The binder covers a stretch of a response regulator from Actinomycetota, where a cluster of acidic side chains lies beside a nonpolar patch bordered by basic residues. Its second and third helices face this surface.

The target sequence is: MTEENDVFRVLIADDVQDLRSMLRLALELSGRFTVVAEAMDGAHAVDLAAMYKPDLALLDLSMPALDGLEALPRILDASPATKVVVLSGFEEARMAPVALKSGAVAYLEKGVPPRRLVQALIEIMQPSPGDSSVA

The starting binder is: MLSKEEKEKKIEELRKAILKALKEAQKADPETEGKLILAIDRNFFTIAKLAGSESKEVKKFLIKVLNNIDENPELVKRELEKRIEEYRKKLAAQ

Here is the predicted structure of the unmutated complex.
């Protein structure tokens, strides 16, 4: 039985502070998300995922030191229940194949307006009727 | 901490790795291309860091340039090499 969650707990991993601030505002204004942690690189994201066990991680690919593709499987190892969505400026056709094979549940481009992004994330967090493969 | 000379040697090593990965990406399948793009991205960030450049501006440049890798790989090569040379000048001026 899936409990109705009032607010999903989010980790944002992106090295650009202005973007993290804009994402936090958009997510929290929706009333559906709270940002529990922010990471500036992939290694930090892995540590924070282990610590906070978020429901959702928004993961950039282009980060210094440990990039998002390297961080992705480590986040899932540290917090297997976390859904990882890649949010990136790289075009989806080019990068989504490798991100999805590495375990991301979705790939979203940064050019999407914040309201559309939040709507997509709400939909991603909903259980689907036949989604028994998400375990 | 690396000396200026050690930073310059590292930059040349990374430049060669970037150009090699760019060549390999031209004929790679989509999954391999994605990994090579991120390898280029990561190596370029390291070059920029050695030269003291801001992460935000480097990221904007890389995303803009690397999104052209299929349509205009020679442009990508030229833009990456031009910016690396600018970083070398920035490092030399420190």
């Amino acid at each position: 039985m899936t409990e109705e969650n009032d607010v999903f707990r989010v980790l944002i991993a992106d090295d650009v502070q202005d973007l993290r601030s804009m994402l936090r505002l958009a997510l929290e204004l929706s009333g559906r998300f709270t940002v529990v942690a922010e990471a500036m690189d992939g290694a930090h994201a892995v540590d924070l995922a282990a610590m906070y066990k978020p429901d959702l991680a928004l993961l950039d690919l282009s980060m210094p030191a440990l990039d998002g593709l390297e961080a992705l499987p480590r986040i899932l190892d540290a917090s297997p229940a976390t859904k990882v969505v890649v949010l990136s400026g790289f075009e989806e056709a080019r990068m989504a194949p490798v991100a999805l094979k590495s375990g991301a549940v979705a790939y979203l481009e940064k050019g999407v307006p914040p309201r559309r992004l939040v709507q997509a994330l709400i939909e991603i967090m909903q259980p689907s009727p036949g989604d028994s493969s998400v375990a | 901490m690396l000396s200026k000379e050690e930073k310059e040697k590292k930059i040349e090593e990374l430049r060669k790795a970037i150009l090699k990965a760019l060549k390999e990406a031209q004929k790679a399948d989509p999954e391999t291309e994605g990994k090579l793009i991120l390898a280029i991205d990561r190596n370029f960030f390291t070059i920029a860091k050695l030269a003291g450049s801001e992460s935000k501006e480097v990221k904007k440049f890389l995303i803009k340039v690397l999104n052209n890798i299929d349509e205009n790989p020679e442009l990508v090569k030229r833009e990456l090499e031009k910016r690396i040379e600018e970083y070398r000048k920035k490092l030399a001026a420190q």

All structures and binding outcomes here are computed, and none has been measured. Substitutions are always in the binder, and each mutant is compared with the parent, the best design up to that point.

## Mutant 1: E31D

E31D leaves predicted affinity essentially unchanged. In helix 2, Glu31 rests against the target's Val98 and forms a salt bridge with its Lys101. The shorter aspartate loses Val98 but keeps the bridge, suggesting that charge matters more than length here. The parent stays.

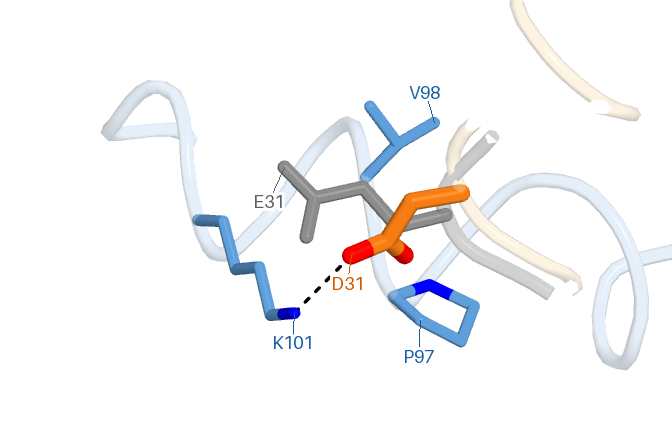
E31D near target Pro97, Val98 and Lys101, with the old side chain gray, the new one orange and target residues blue. The close-ups each come from a single predicted structure, whose polar contacts are dashed; the text follows the consensus of the predictions, so the two can differ.

## Mutant 2: K59D and I63G

Together, K59D and I63G decrease predicted affinity. In helix 3, Lys59 forms salt bridges with target Asp14, Asp15 and Asp60, while Ile63 lies against target Gly89 and Phe90. The mutant cannot be placed with confidence. Charge repulsion and lost nonpolar contact could each be responsible, and neither substitution is kept.

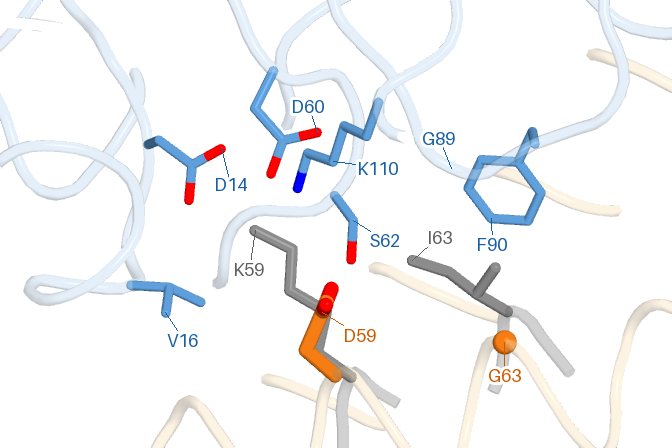
K59D and I63G with target Asp14, Val16, Asp60, Ser62, Gly89, Phe90 and Lys110.

## Mutant 3: D41E

With D41E, predicted affinity holds about level. Glutamate preserves the hydrogen bond from this helix 2 position to target Ser62 and also reaches target Phe90. Elsewhere, binder Glu33 gains a salt bridge to target Arg94 as binder Ile69 loses contact with it. Either acid seems to serve, and Asp41 stays.

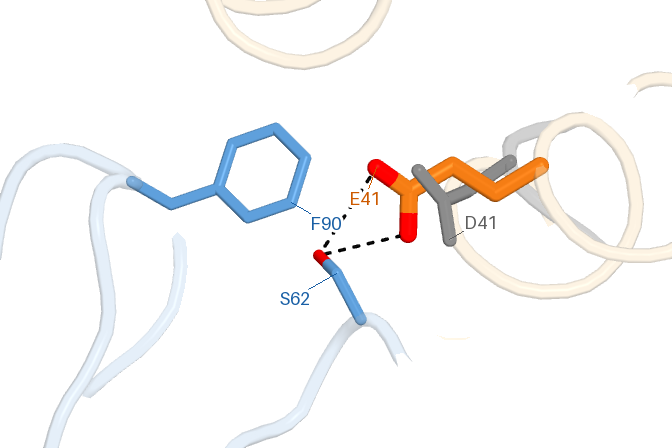
D41E beside target Ser62 and Phe90.

## Mutant 4: K59D and N67A

Pairing K59D with N67A brings a large predicted loss, with no reliable pose. Aspartate again faces the target's acidic cluster, and alanine removes the helix 3 amide of Asn67, which hydrogen-bonds in the region of target Gly89, Glu91 and Arg94. Both K59D mutants lose, though neither isolates that substitution. The pair is dropped.

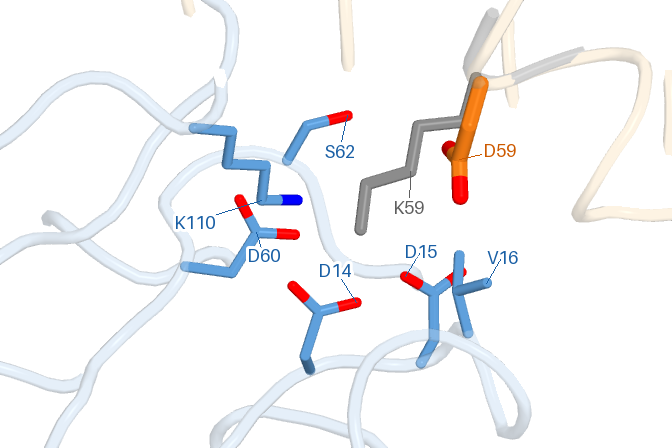
K59D overlaid on the parent's pose, with target Asp14, Asp15, Val16, Asp60, Ser62 and Lys110.

## Mutant 5: R42K and L62M

R42K with L62M increases predicted affinity. Lys42 in helix 2 keeps the arginine's salt bridges to target Asp67 and Glu70, and adds contact with target Ala65, including a backbone hydrogen bond. In helix 3, Met62 grazes target Phe90, where leucine had no steady contact. Either could supply the gain, and this mutant becomes the parent.

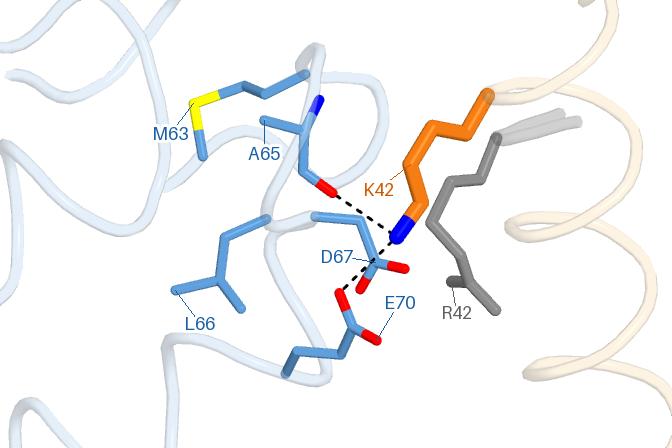
R42K with target Met63, Ala65, Leu66, Asp67 and Glu70.

## Mutant 6: E31K and I63V

Predicted affinity decreases with E31K and I63V. Lys31 still meets target Val98, but the salt bridge to target Lys101 is gone. Val63 keeps isoleucine's contacts with target Gly89 and Phe90, so the charge reversal is the likelier cause. The parent is retained.

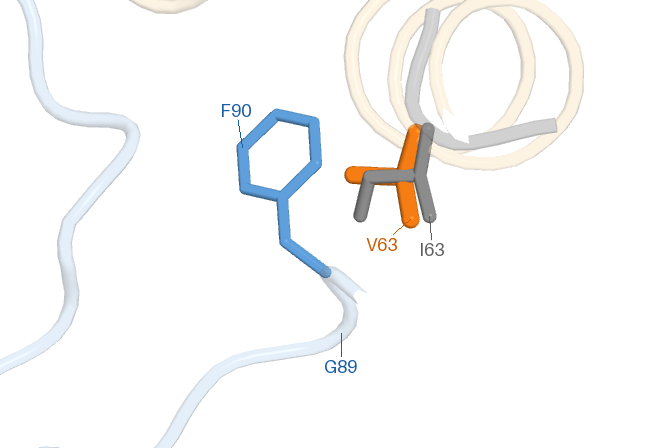
I63V beside target Gly89 and Phe90.

## Mutant 7: G34D and N67F

G34D and N67F produce a large predicted loss and an uncertain pose. Gly34 in helix 2 only brushes target Leu69 and Met95, so aspartate would bring a charge into nonpolar surroundings. Phenylalanine cannot replace Asn67's hydrogen bond to the backbone of target Glu91. Either could be costly, and both are discarded.

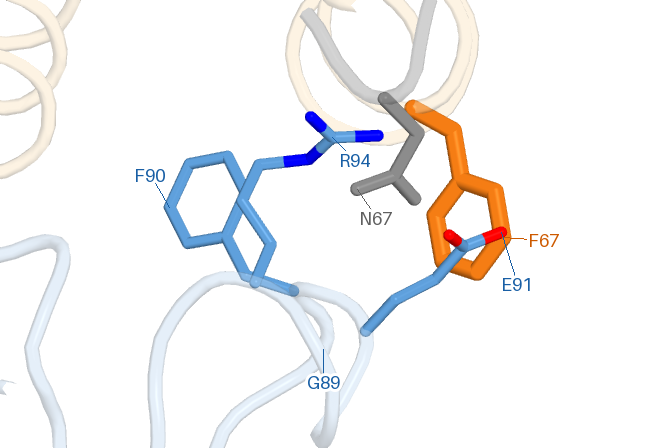
N67F overlaid on the parent's pose, with target Gly89, Phe90, Glu91 and Arg94.

## Mutant 8: K35Q and D70N

The combination of K35Q and D70N gives a predicted loss. Lys35 in helix 2 skims target Leu69, whereas glutamine settles against target Val98. In helix 3, Asp70's salt bridge to target Arg94 fades to a faint contact with asparagine. Binder Ile37 gains target Met95, while binder Lys42 loses target Ala65. The missing bridge is a plausible cause, and the pair is not kept.

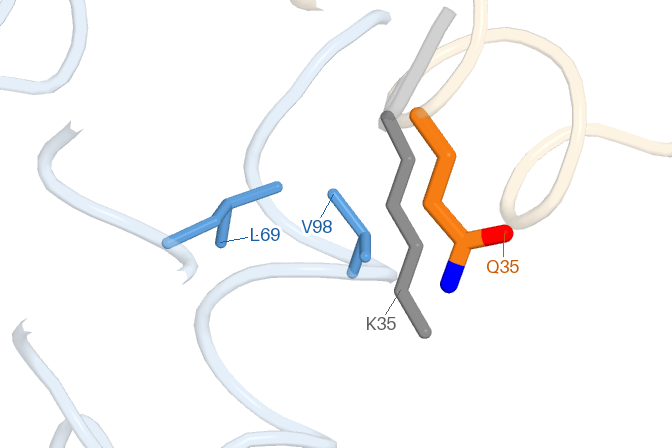
K35Q near target Leu69 and Val98.

## Mutant 9: F45R

F45R yields a predicted gain. In the parent, Phe45 in helix 2 has no steady target contact. Arginine forms a salt bridge with target Asp15 and hydrogen bonds to target Ser62, including its backbone. A long, positive side chain appears to suit this edge of the acidic cluster, and the mutant is the new parent.

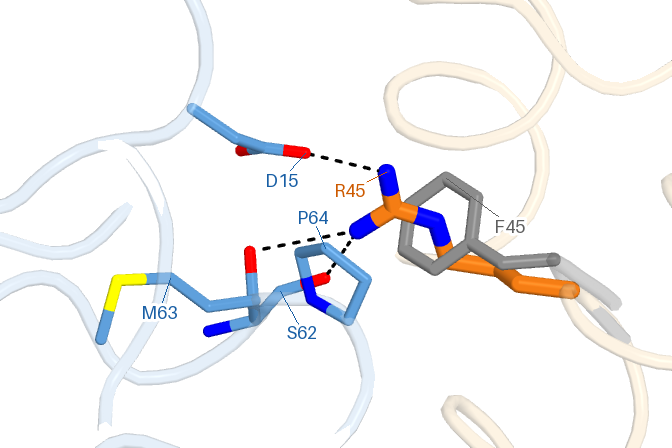
F45R with target Asp15, Ser62, Met63 and Pro64.

## Mutant 10: G34N

Predicted affinity decreases sharply with G34N. Glycine lightly touches target Leu69, Met95 and Val98, and with asparagine there is no dependable pose. These nonpolar neighbors would offer an amide few hydrogen-bond partners, a problem aspartate would share. The substitution is dropped.

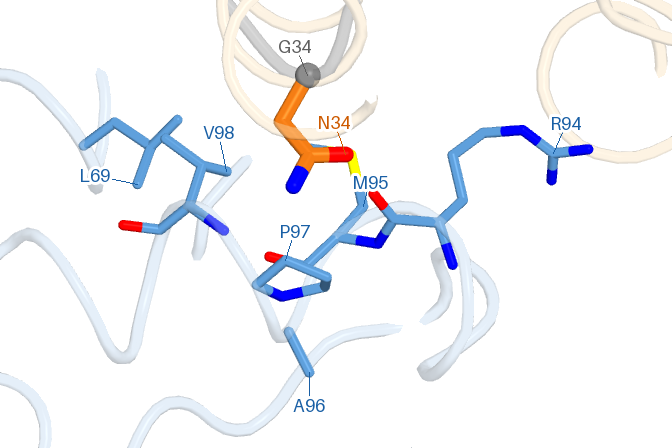
G34N overlaid on the parent's pose, with target Leu69, Arg94, Met95, Ala96, Pro97 and Val98.

## Mutant 11: I63G and N67Q

I63G plus N67Q decreases predicted affinity. Gly63 loses target Gly89 and hardly reaches target Phe90. Gln67 keeps a backbone hydrogen bond with target Arg94 but loses asparagine's bonds to the backbone of target Gly89 and Glu91. Both loosen contact with the same loop and may share the cost. The parent stands.

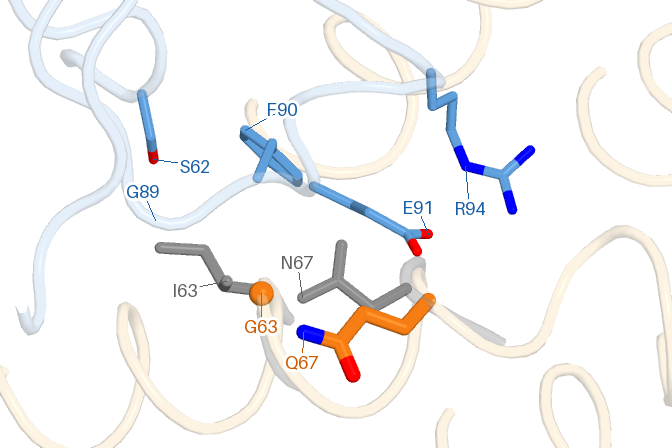
N67Q and I63G with target Ser62, Gly89, Phe90, Glu91 and Arg94.

## Mutant 12: L38R

A large predicted loss follows L38R. Leu38 in helix 2 nestles among target Leu61, Asp67, Leu69, Phe90 and Met95, and the arginine mutant has no trustworthy placement. This mostly nonpolar site probably cannot house a long, charged side chain, even with an aspartate at its rim. Leu38 stays.

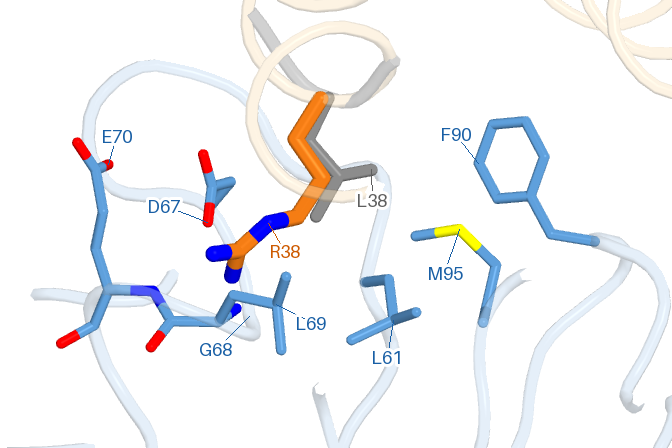
L38R overlaid on the parent's pose, with target Leu61, Asp67, Gly68, Leu69, Glu70, Phe90 and Met95.

## Mutant 13: E31D and L38V

E31D and L38V greatly decrease predicted affinity, leaving the pose unresolved. E31D alone was neutral in an earlier parent, which points toward L38V. Valine is nonpolar but shorter than leucine, and may fail to fill the space among target Leu61, Leu69 and Phe90. Neither is carried forward.

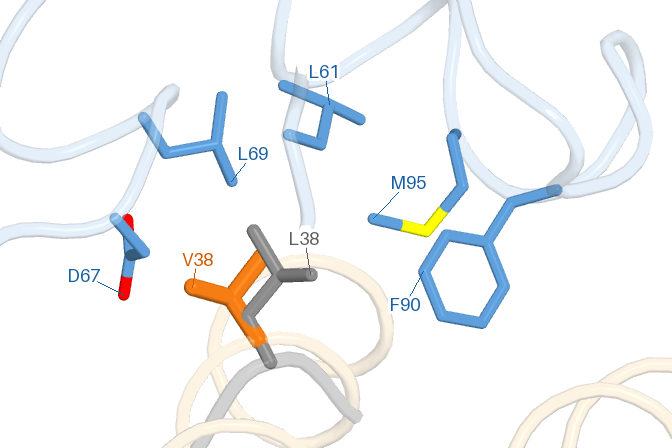
L38V overlaid on the parent's pose, with target Leu61, Asp67, Leu69, Phe90 and Met95.

## Mutant 14: K56H and L66W

For K56H with L66W, the predicted loss is large and the placement uncertain. In helix 3, Lys56 lies along target Val16 and pairs with target Asp18, while Leu66 meets target Phe90. Mostly neutral histidine would weaken the salt bridge, and tryptophan may crowd the phenylalanine. Their effects cannot be separated, and both are dropped.

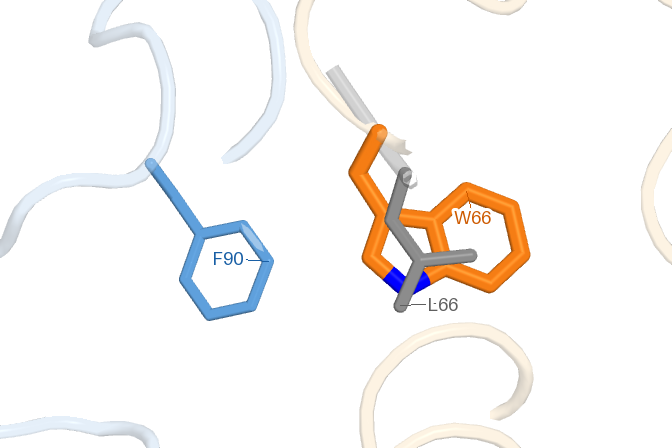
L66W beside target Phe90.

## Mutant 15: D41L and D70S

D41L and D70S cause a steep decrease in predicted affinity, and no convincing pose emerges. Leucine cannot make Asp41's hydrogen bond to target Ser62, and serine cannot make Asp70's salt bridge to target Arg94. Either or both may matter, so the parent keeps its two aspartates.

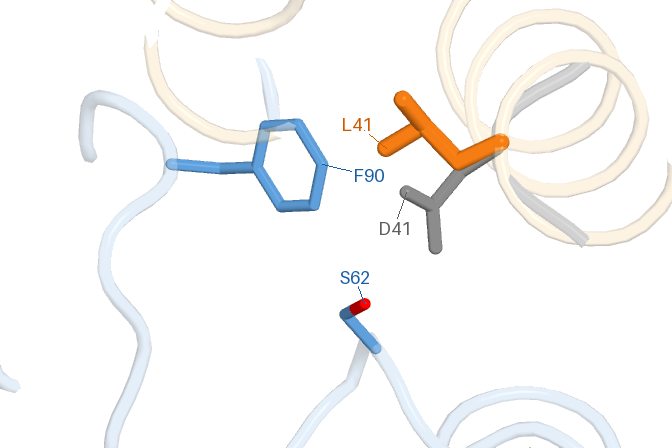
D41L overlaid on the parent's pose, with target Ser62 and Phe90.

## Mutant 16: D41Y

D41Y on its own gives a large predicted loss, with the pose in doubt. A bulky ring probably cannot reproduce aspartate's hydrogen bond to target Ser62. With glutamate tolerated and the leucine mutant also losing, the position seems to prefer an acid. Asp41 remains.

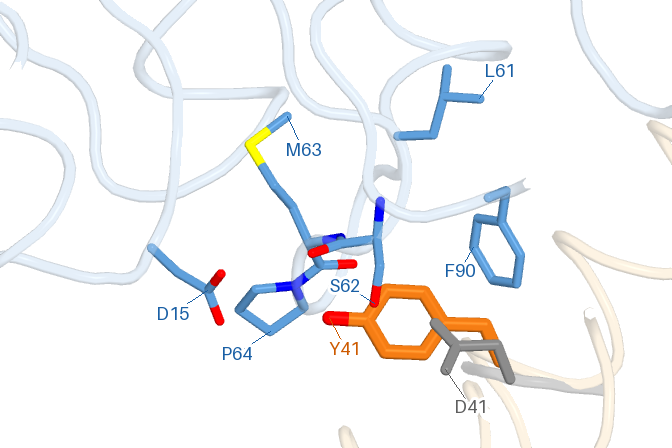
D41Y overlaid on the parent's pose, with target Asp15, Leu61, Ser62, Met63, Pro64 and Phe90.

## Mutant 17: N67H

With N67H, predicted affinity decreases. Histidine still touches and hydrogen-bonds to target Glu91, but the bonds to the backbone of target Gly89 and Glu91 disappear, as does the backbone bond with target Arg94. Asparagine's compact amide seems the better match for this loop, and it is retained.

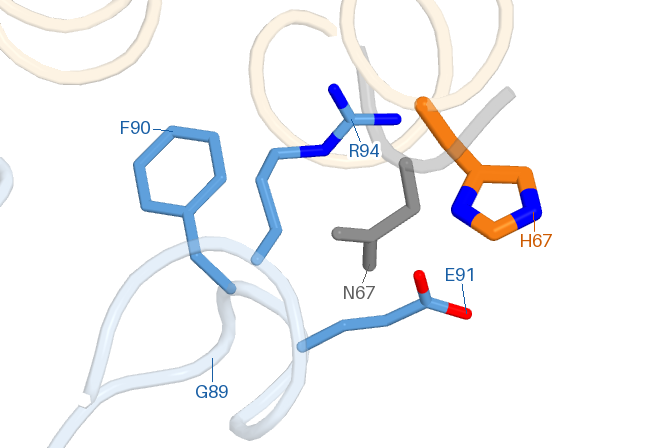
N67H with target Gly89, Phe90, Glu91 and Arg94.

## Mutant 18: G34V and I63V

G34V with I63V increases predicted affinity. Where glycine made only glancing contacts, Val34 sits against target Arg94, Met95 and Val98. Val63 keeps target Gly89 and Phe90. Binder Glu31 no longer lies against target Lys101, though their salt bridge persists, and binder Leu38 loses target Met95.

Val34 is the likelier source of the gain, although it is not tested alone. Its fit suggests that polarity or shape, more than added bulk itself, hinders aspartate and asparagine here. Both substitutions enter the parent.

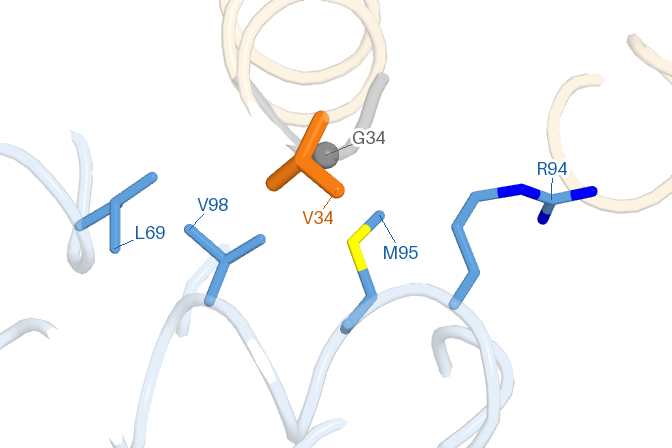
G34V with target Leu69, Arg94, Met95 and Val98.

## Mutant 19: P30T and V63A

P30T and V63A lead to a large predicted loss, without a credible pose. Pro30 in helix 2 just brushes target Val98, so its contacts explain little, though replacing proline could alter the backbone. Alanine would cover less of target Gly89 and Phe90, echoing the losses in both Gly63 mutants. Neither is kept.

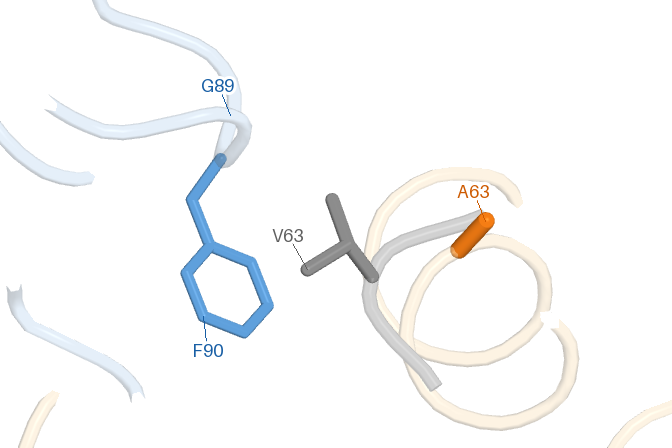
V63A overlaid on the parent's pose, with target Gly89 and Phe90.

## The resulting design

Mutant 18 is the best design overall, carrying G34V, R42K, F45R, L62M and I63V. Its predicted affinity is far above that of the starting binder, and its interface is modelled with confidence.

Its sequence is: MLSKEEKEKKIEELRKAILKALKEAQKADPETEVKLILAIDKNFRTIAKLAGSESKEVKKFMVKVLNNIDENPELVKRELEKRIEEYRKKLAAQ

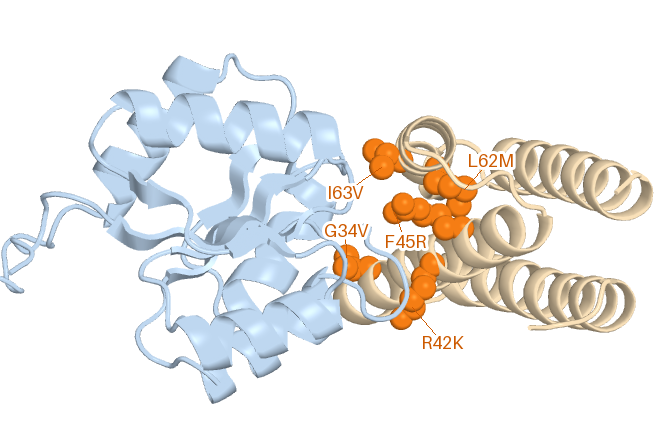
The final complex, with the target pale blue, the binder pale orange and side chains that differ from the start as orange spheres.

## What the target wants

The predictions favor medium-sized nonpolar side chains over the target's Leu61, Leu69, Phe90, Met95 and Val98. On the binder, that means leucine at 38, valine at 34 and valine or isoleucine at 63, supported by Ile37 and Leu66.

Around this core, they favor complementary charges. Binder Lys59 and Arg45 serve the target's acidic cluster, Lys56 meets its Asp18, and Lys42 meets its Asp67 and Glu70. Acids at binder positions 31 and 70 pair with target Lys101 and Arg94. An acid at 41 hydrogen-bonds to target Ser62, and asparagine at 67 to the backbone of target Glu91.

The clearest things to avoid, each a predicted loss on its own, are asparagine at 34, arginine at 38, tyrosine at 41 and histidine at 67. Paired substitutions also argue, less directly, against shrinking 38 or 63, reversing the charge at 31 or 59, and neutralizing 70.